The target is the molybdopterin synthase catalytic subunit from Roseimaritima.

Target sequence: MPTPDAPQPPVPTPQISVRLVDQPISLDELWGQIADEDCGAQLVFVGRTRRHTQSDETVAVTTELSYEAFRPMAVKELEKLLAEAAEKWPLRHLLGVHRLGDVPVGQASVAIALASPHRDACMQAMPWIMDQLKTRVPVWKQERFEDGSSEWIHP

Starting minibinder sequence: GKREIDIIIKARFSNGELSIDVDVEEDEDLIDEARRIVRQAIDWIENFAERSDDDDDFDWTPELRLRF

The predicted pose of the binder on its target:
Amino acid sequence: MPTPDAPQPPVPTPQISVRLVDQPISLDELWGQIADEDCGAQLVFVGRTRRHTQSDETVAVTTELSYEAFRPMAVKELEKLLAEAAEKWPLRHLLGVHRLGDVPVGQASVAIALASPHRDACMQAMPWIMDQLKTRVPVWKQERFEDGSSEWIHP
Amino acid sequence: GKREIDIIIKARFSNGELSIDVDVEEDEDLIDEARRIVRQAIDWIENFAERSDDDDDFDWTPELRLRF
């Protein structure tokens, strides 16, 4: 029995937004920005500055990471990878936010927010986006310690 | 459709440790569907945690919200 061709509903244009911010990332704002009555699934993934584990006899306690970027290129690359994700999965909203400057331990440095009609798109796309972000988006970080010293962390 | 399941799952990877917090609100006739969705999400999170053993610079905290 042949599978009949059914009319496809119009494909909504995905909404893509990328921001580099110098202030704390507001997760409540991100949840609001991806709210959509046609989307039954929302997923936000957050990268938070963590205490560095540089152990040994000389204990250096991380207090923050300082992020720098070539801003036009970082925006362009993140927009491009989100657009690629929107071509691969039926995502309706894709937001990328990266905080620059000093980000204390425990605070968010990067967030990706997705919304889609069904959960599979968000759940399949997020690991891909995170992998691409780590290799493609030119954001560099410098680790800062309690004693005031600092160290660059290469990707 | 109606939104009769609201699931919030928060996970955190820290120092090789995974913790998951689940908050579920559902109509009682949808509890089996909600359980299946939560199990799927937890499996997804655990698989992601296994991949993240190679990335020790970030604590990744997914927050998943599902409305049905």

All structures and binding outcomes described here are computed predictions, and none has been measured.

## Trial 1: Positions 8, 52 and 68

The starting binder receives I8->V, S52->M and F68->Y. Neither I8 in strand 1 nor S52 in the helix steadily contacts the target, and F68, ending strand 3, only grazes target R119. Predicted affinity is much higher, and this variant becomes the parent sequence.

M52 rests against target F45 and M130, Y68 hydrogen-bonds to target R119, and V8 makes no lasting contact. Added hydrophobic burial and the hydrogen bond are both plausible causes, but their shares cannot be separated.

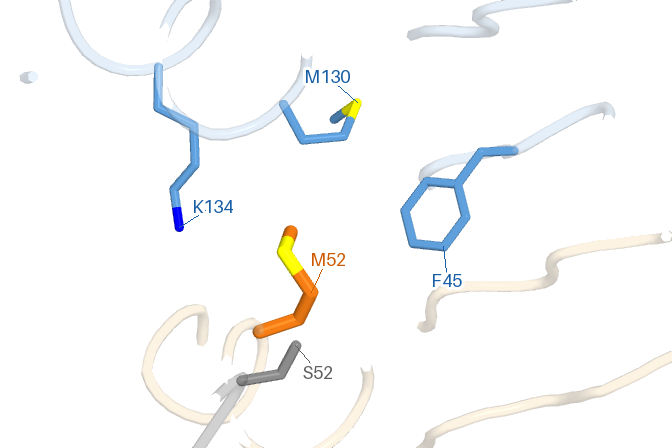
S52->M beside target F45, M130 and K134, with the old side chain gray, the new one orange and target residues blue. Here and below, any dashes link polar atoms that lie close in one sampled model; the discussion ignores those that don't recur across predictions.

## Trial 2: Position 60

W60->Y changes a strand 3 tryptophan that lies across target F45, V46, G47 and M130. The mutation is predicted to weaken binding and is dropped.

Y60 touches target G47, S109 and V110 instead, while binder M52 loses target F45 and binder D59 loses its salt bridge to target R50. The smaller, more polar ring probably covers the F45 patch less well.

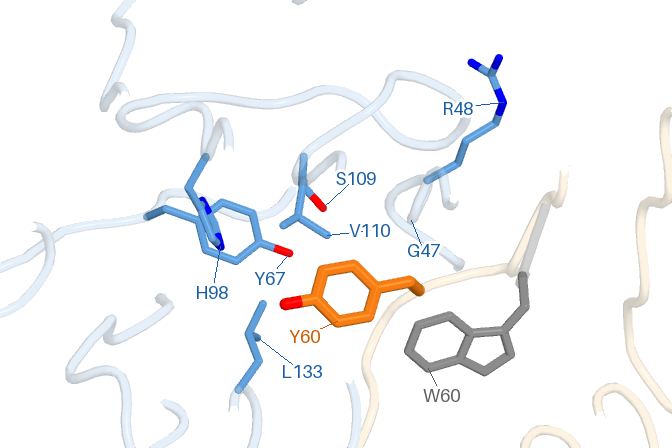
W60->Y near target G47, S109 and V110, with the old binder laid onto the new pose.

## Trial 3: Positions 58 and 64

F58->L and L64->E both alter strand 3. F58 contacts target G47, R48 and Y67, with a backbone hydrogen bond to R50, while binder L64 sits against target L43. The predicted effect is strongly negative, so the parent sequence stays.

The variant has no reliably modelled position on the target. A charge beside hydrophobic L43 is a likely problem, though this trial cannot distinguish the two mutations.

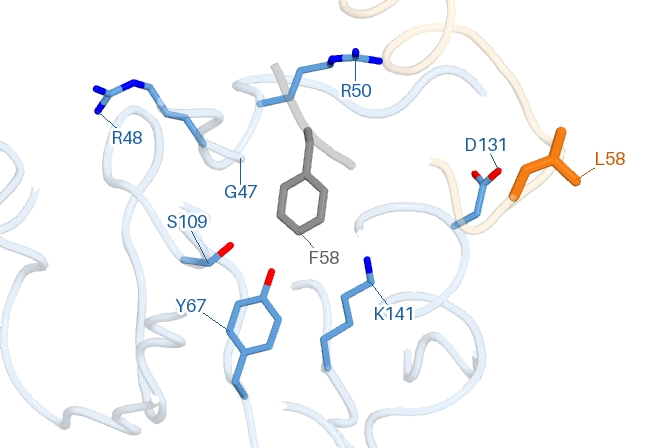
F58->L laid onto the parent's pose, near target G47, R48 and Y67.

## Trial 4: Position 64

L64->Y puts a large aromatic in place of the leucine touching target L43. It is predicted to impair binding severely and is not kept.

No dependable bound arrangement emerges. Tyrosine may be too bulky or too polar for a spot that accommodates leucine.

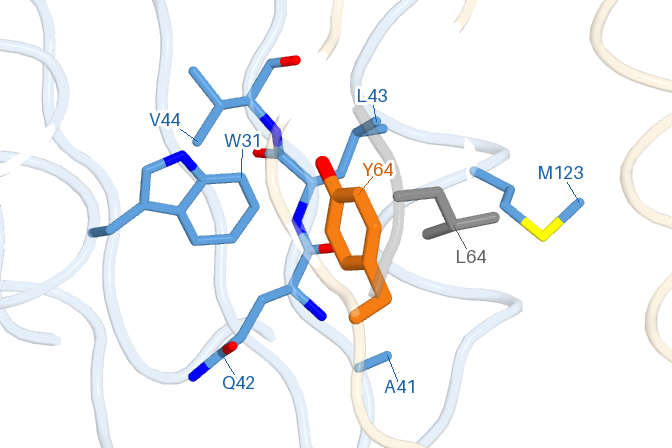
L64->Y laid onto the parent's pose, near target A41, L43 and M123.

## Trial 5: Positions 40, 44 and 51

The helix takes Q40->Y, W44->V and R51->Y. Q40 hydrogen-bonds to target R119, W44 covers target L43, M123 and P127, and R51 touches target P127 and forms a salt bridge with D131. Predicted affinity is far lower, and all three are discarded.

The binder's placement becomes uncertain. Removing a large hydrophobic group and two polar partners together plausibly unseats the helix, but no single mutation can be blamed.

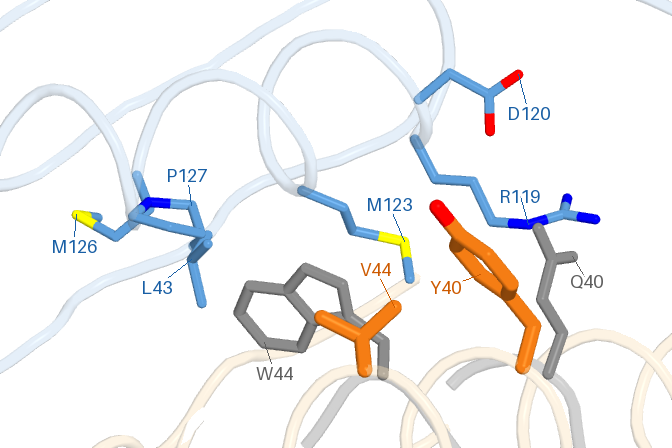
Q40->Y and W44->V laid onto the parent's pose, near target L43, R119, M123 and P127.

## Trial 6: Positions 15, 58 and 65

This trial combines N15->L, F58->E and R65->N. Loop residue N15 brushes target R50, and F58 meets target G47, R48 and Y67. R65 leans on target W31 and pairs with the Q42 backbone. The set is predicted to weaken binding greatly and is dropped.

L15 contacts target R50, N65 preserves the arginine's contacts, and E58 hydrogen-bonds to target Y67 and S109. Binder M52 loses target F45. The new bonds may not repay the cost of partly burying a carboxylate, although that mutation is not isolated.

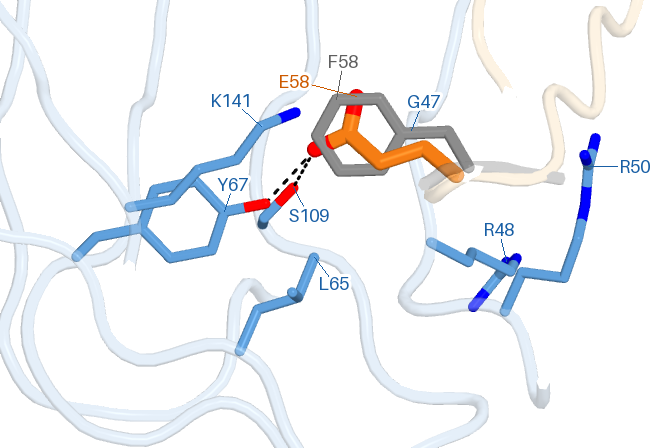
F58->E among target R48, Y67 and S109.

## Trial 7: Positions 15 and 60

N15->W enlarges the residue skimming target R50, and W60->L shrinks the one spanning target F45, V46, G47 and M130. The predicted effect is negative, leaving the parent sequence unchanged.

The binder docks differently. W15 reaches target F45 and R50 and pairs with the R48 backbone, while L60 has no persistent contact. Together with trial 2, this suggests that W60 helps hold the original arrangement.

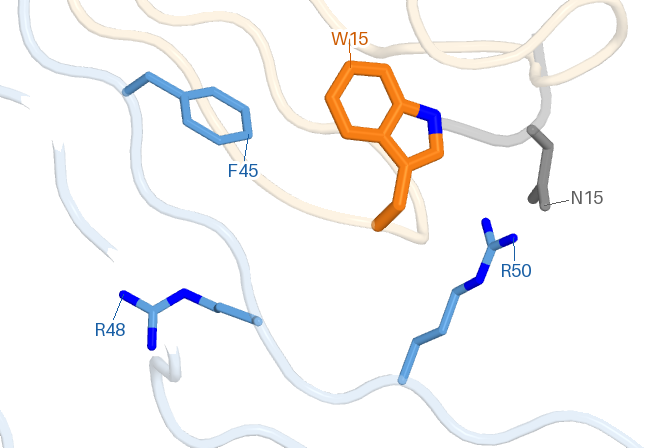
N15->W near target F45, R48 and R50, with the old binder laid onto the new pose.

## Trial 8: Position 66

L66->K replaces a strand 3 leucine nestled against target A41 and R119. Predicted affinity is much lower, so leucine stays.

The complex cannot be modelled with confidence. Lysine probably sacrifices nonpolar packing while bringing a positive charge close to the target's arginine.

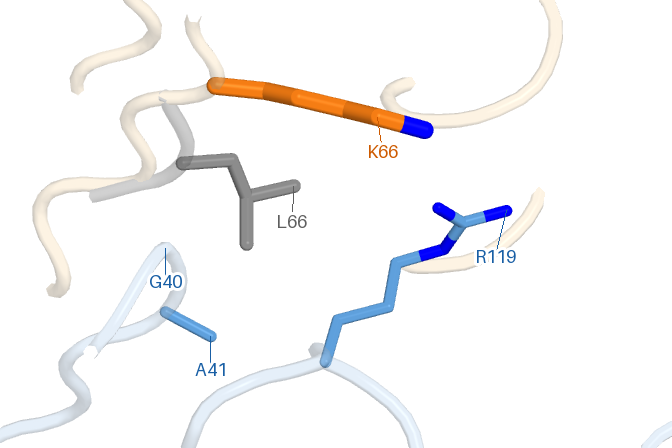
L66->K laid onto the parent's pose, beside target G40, A41 and R119.

## Trial 9: Positions 44 and 67

W44->Y comes with R67->E. W44 contacts target L43, M123 and P127, and R67 pairs with target G40 through its backbone. The pair is predicted to impair binding sharply and is not retained.

Y44 keeps M123 and P127, including tryptophan's hydrogen bond to the M123 backbone, but loses L43. E67 still pairs with G40. Elsewhere, hydrogen bonds to target R48 and R50 disappear. Poorer hydrophobic coverage could be responsible, as could a new negative charge near the target's acidic D36 and E37.

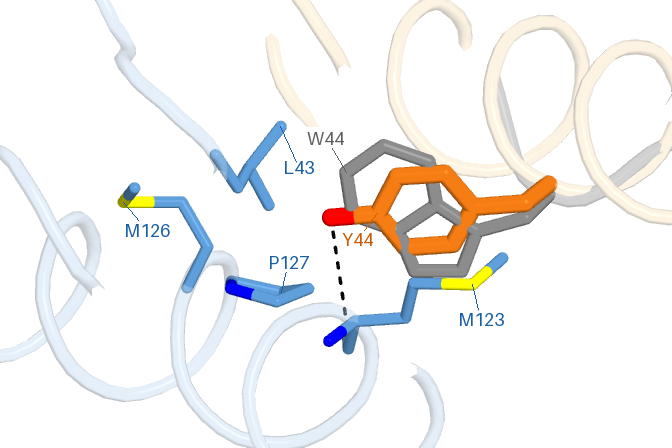
W44->Y beside target L43, M123, M126 and P127.

## Trial 10: Position 64

L64->E is now made alone, at the leucine resting on target L43. Its predicted effect is strongly negative, and the parent sequence stands.

Again no trustworthy placement results, so this mutation suffices to explain trial 3. Glutamate and tyrosine together suggest that this site needs a nonpolar side chain of moderate size.

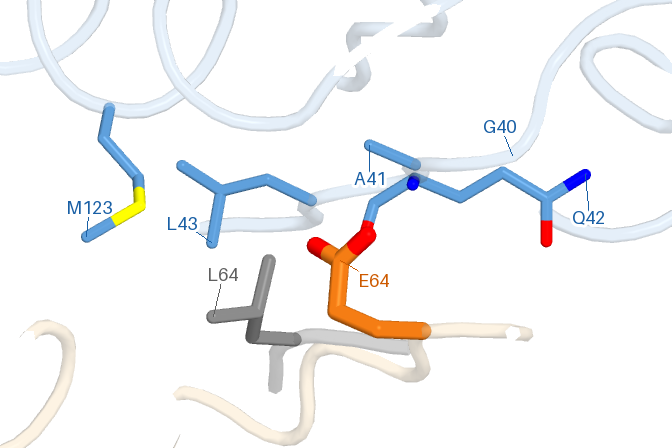
L64->E laid onto the parent's pose, near target A41, L43 and M123.

## Trial 11: Positions 54 and 55

D54->Q and D55->F remove two charges where the helix runs into a loop. D54 has no regular partner, and D55 only skirts target R50, K134 and K141. The pair is predicted to strengthen binding, and both join the parent sequence.

F55 lies against target K134, Q54 has no steady contact, and binder F58 gains target S109. The new ring may benefit from the lysine's hydrocarbon stem, and thinning this acidic stretch may also help near target D131.

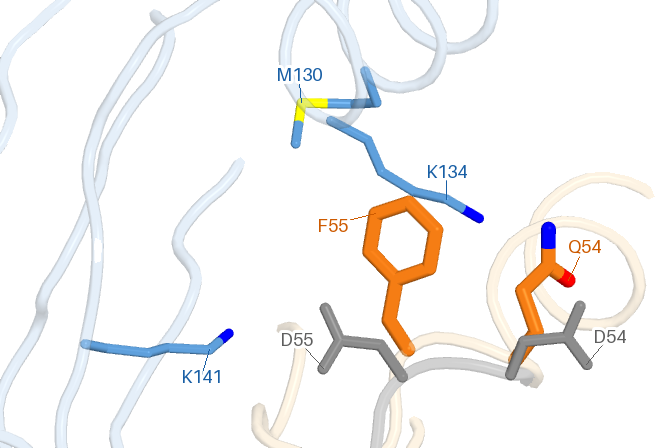
D55->F and D54->Q near target M130, K134 and K141.

## Trial 12: Position 58

F58->M exchanges the ring touching target G47, Y67 and S109 for a flexible nonpolar chain. Predicted affinity is higher, and M58 is carried forward.

Methionine contacts target G47 and R48 and retains the backbone hydrogen bond to R50. Farther along, binder L64 reaches target M123 and binder R67 bonds to the target's C39 backbone, though binder W44 loses target P127. A more adaptable side chain may let the whole strand settle better.

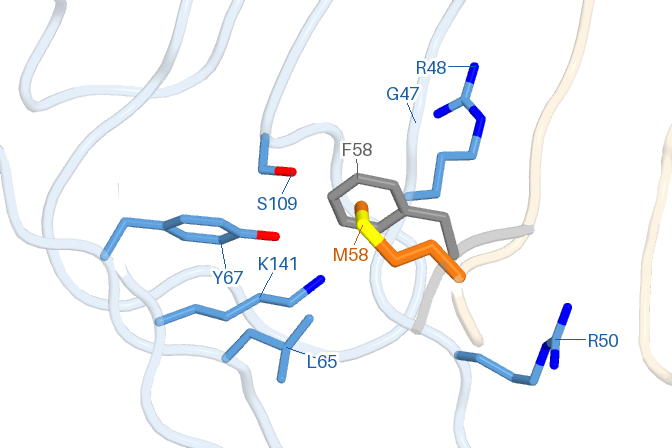
F58->M among target G47, R48, R50 and Y67.

## Trial 13: Positions 41 and 55

A41->P changes a helix residue in glancing contact with target M123, and F55->E replaces the ring on target K134. Together they are predicted to weaken binding substantially, and neither is kept.

P41 touches target R119. E55 forms a salt bridge with target K134 but sits close to the like-charged D131. Binder I37 and R51 lose their packing against target R119 and P127, respectively. Helix distortion by proline and charge repulsion are both reasonable explanations.

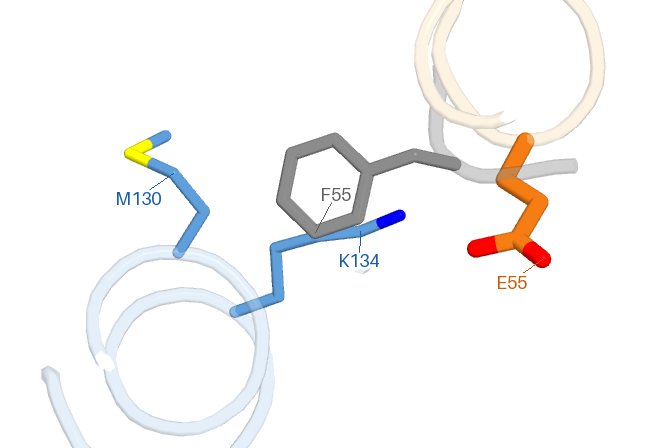
F55->E beside target M130 and K134.

## Trial 14: Positions 55 and 65

F55->M and R65->K alter the side chains lying on target K134 and W31, respectively. Predicted affinity is far lower, so the parent sequence is retained.

M55 contacts target M130 instead of K134, while K65 keeps the arginine's partners. Binder W60 loses target V46 and G47, and binder F13 loses target F45. These shifts do not clearly explain so large an effect.

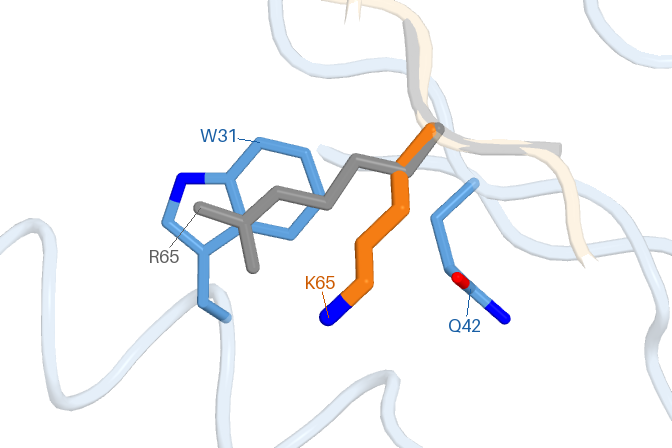
R65->K beside target W31 and Q42.

## Trial 15: Positions 44 and 62

W44->F is paired with P62->L. W44 touches target L43 and M123 and hydrogen-bonds to the M123 backbone, while P62 in strand 3 touches target F45. The combination is predicted to improve binding and becomes the parent sequence.

F44 covers target L43, M123 and P127 without that hydrogen bond, and L62 spans target L43, F45 and M126. Leucine probably fills the hydrophobic patch better and suits a strand better than proline. The smaller ring may make room for it, but neither mutation is tested alone.

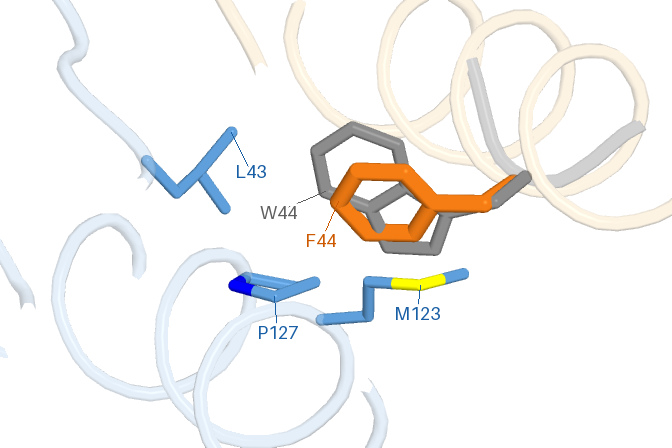
W44->F beside target L43, M123 and P127.

## Trial 16: Positions 58 and 63

M58->L and E63->R both fall in strand 3. M58 now contacts target F45 and G47, while E63 rests on target W31 and pairs with the V44 backbone. Predicted affinity is essentially unchanged, and the parent sequence stays.

L58 keeps target G47 and the backbone bond to R50 but loses F45. R63 adds contact with target L27 and a salt bridge to D28. An exposed salt bridge may be worth little here, or the two mutations may offset each other.

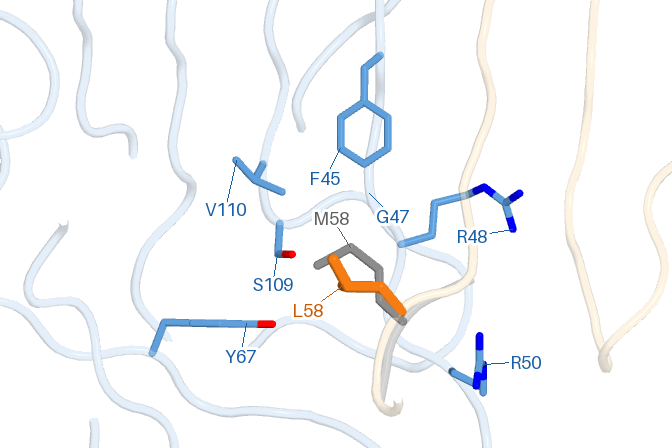
M58->L near target F45, G47 and R50.

## What the predictions favor

The best design comes from trial 15, with predicted affinity far higher than the start and a confidently modelled interface. It carries I8->V, W44->F, S52->M, D54->Q, D55->F, F58->M, P62->L and F68->Y.

Final sequence: GKREIDIVIKARFSNGELSIDVDVEEDEDLIDEARRIVRQAIDFIENFAERMDQFDDMDWTLELRLRY

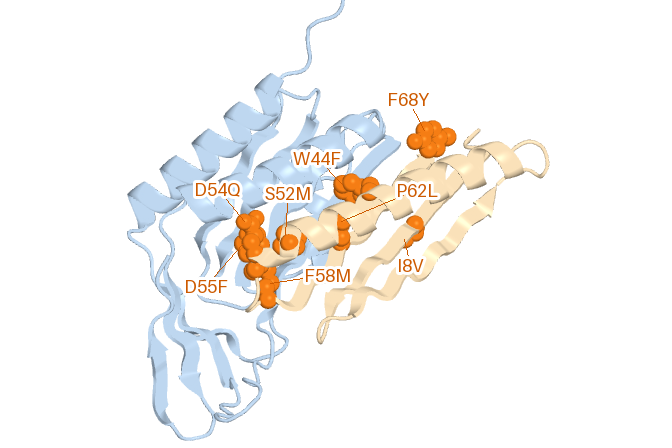
The final complex, with the target pale blue, the binder pale orange and side chains that differ from the start as orange spheres.

The predictions favor a binder that pairs with the target's strand and covers the hydrophobic patch beside it. Binder positions 59, 61, 63, 65 and 67 make backbone hydrogen bonds to target R48, V46, V44, Q42 and G40. Nonpolar F44, F48, M52, W60, L62 and L64 cover the surface formed by target L43, F45, M123, M126, P127 and M130.

Among the binder residues tried, the preferences are tryptophan at 60, leucine at 64 and 66, and phenylalanine at 44 together with leucine at 62. Position 58 suits methionine or possibly leucine, and 55 appears to suit phenylalanine against target K134. Polar contacts line the rim, where binder Q40 and Y68 meet target R119, and binder R51, D57 and D59 form salt bridges with target D131, K141 and R50, respectively.

The clearest things to avoid in the binder are a negative charge or bulky polar ring at 64, a positive charge at 66 and a smaller residue at 60. Glutamate at 55, 58 or 67, valine or tyrosine at 44, replacement of R65 and proline within the helix are also suspect, though each appears only alongside other mutations.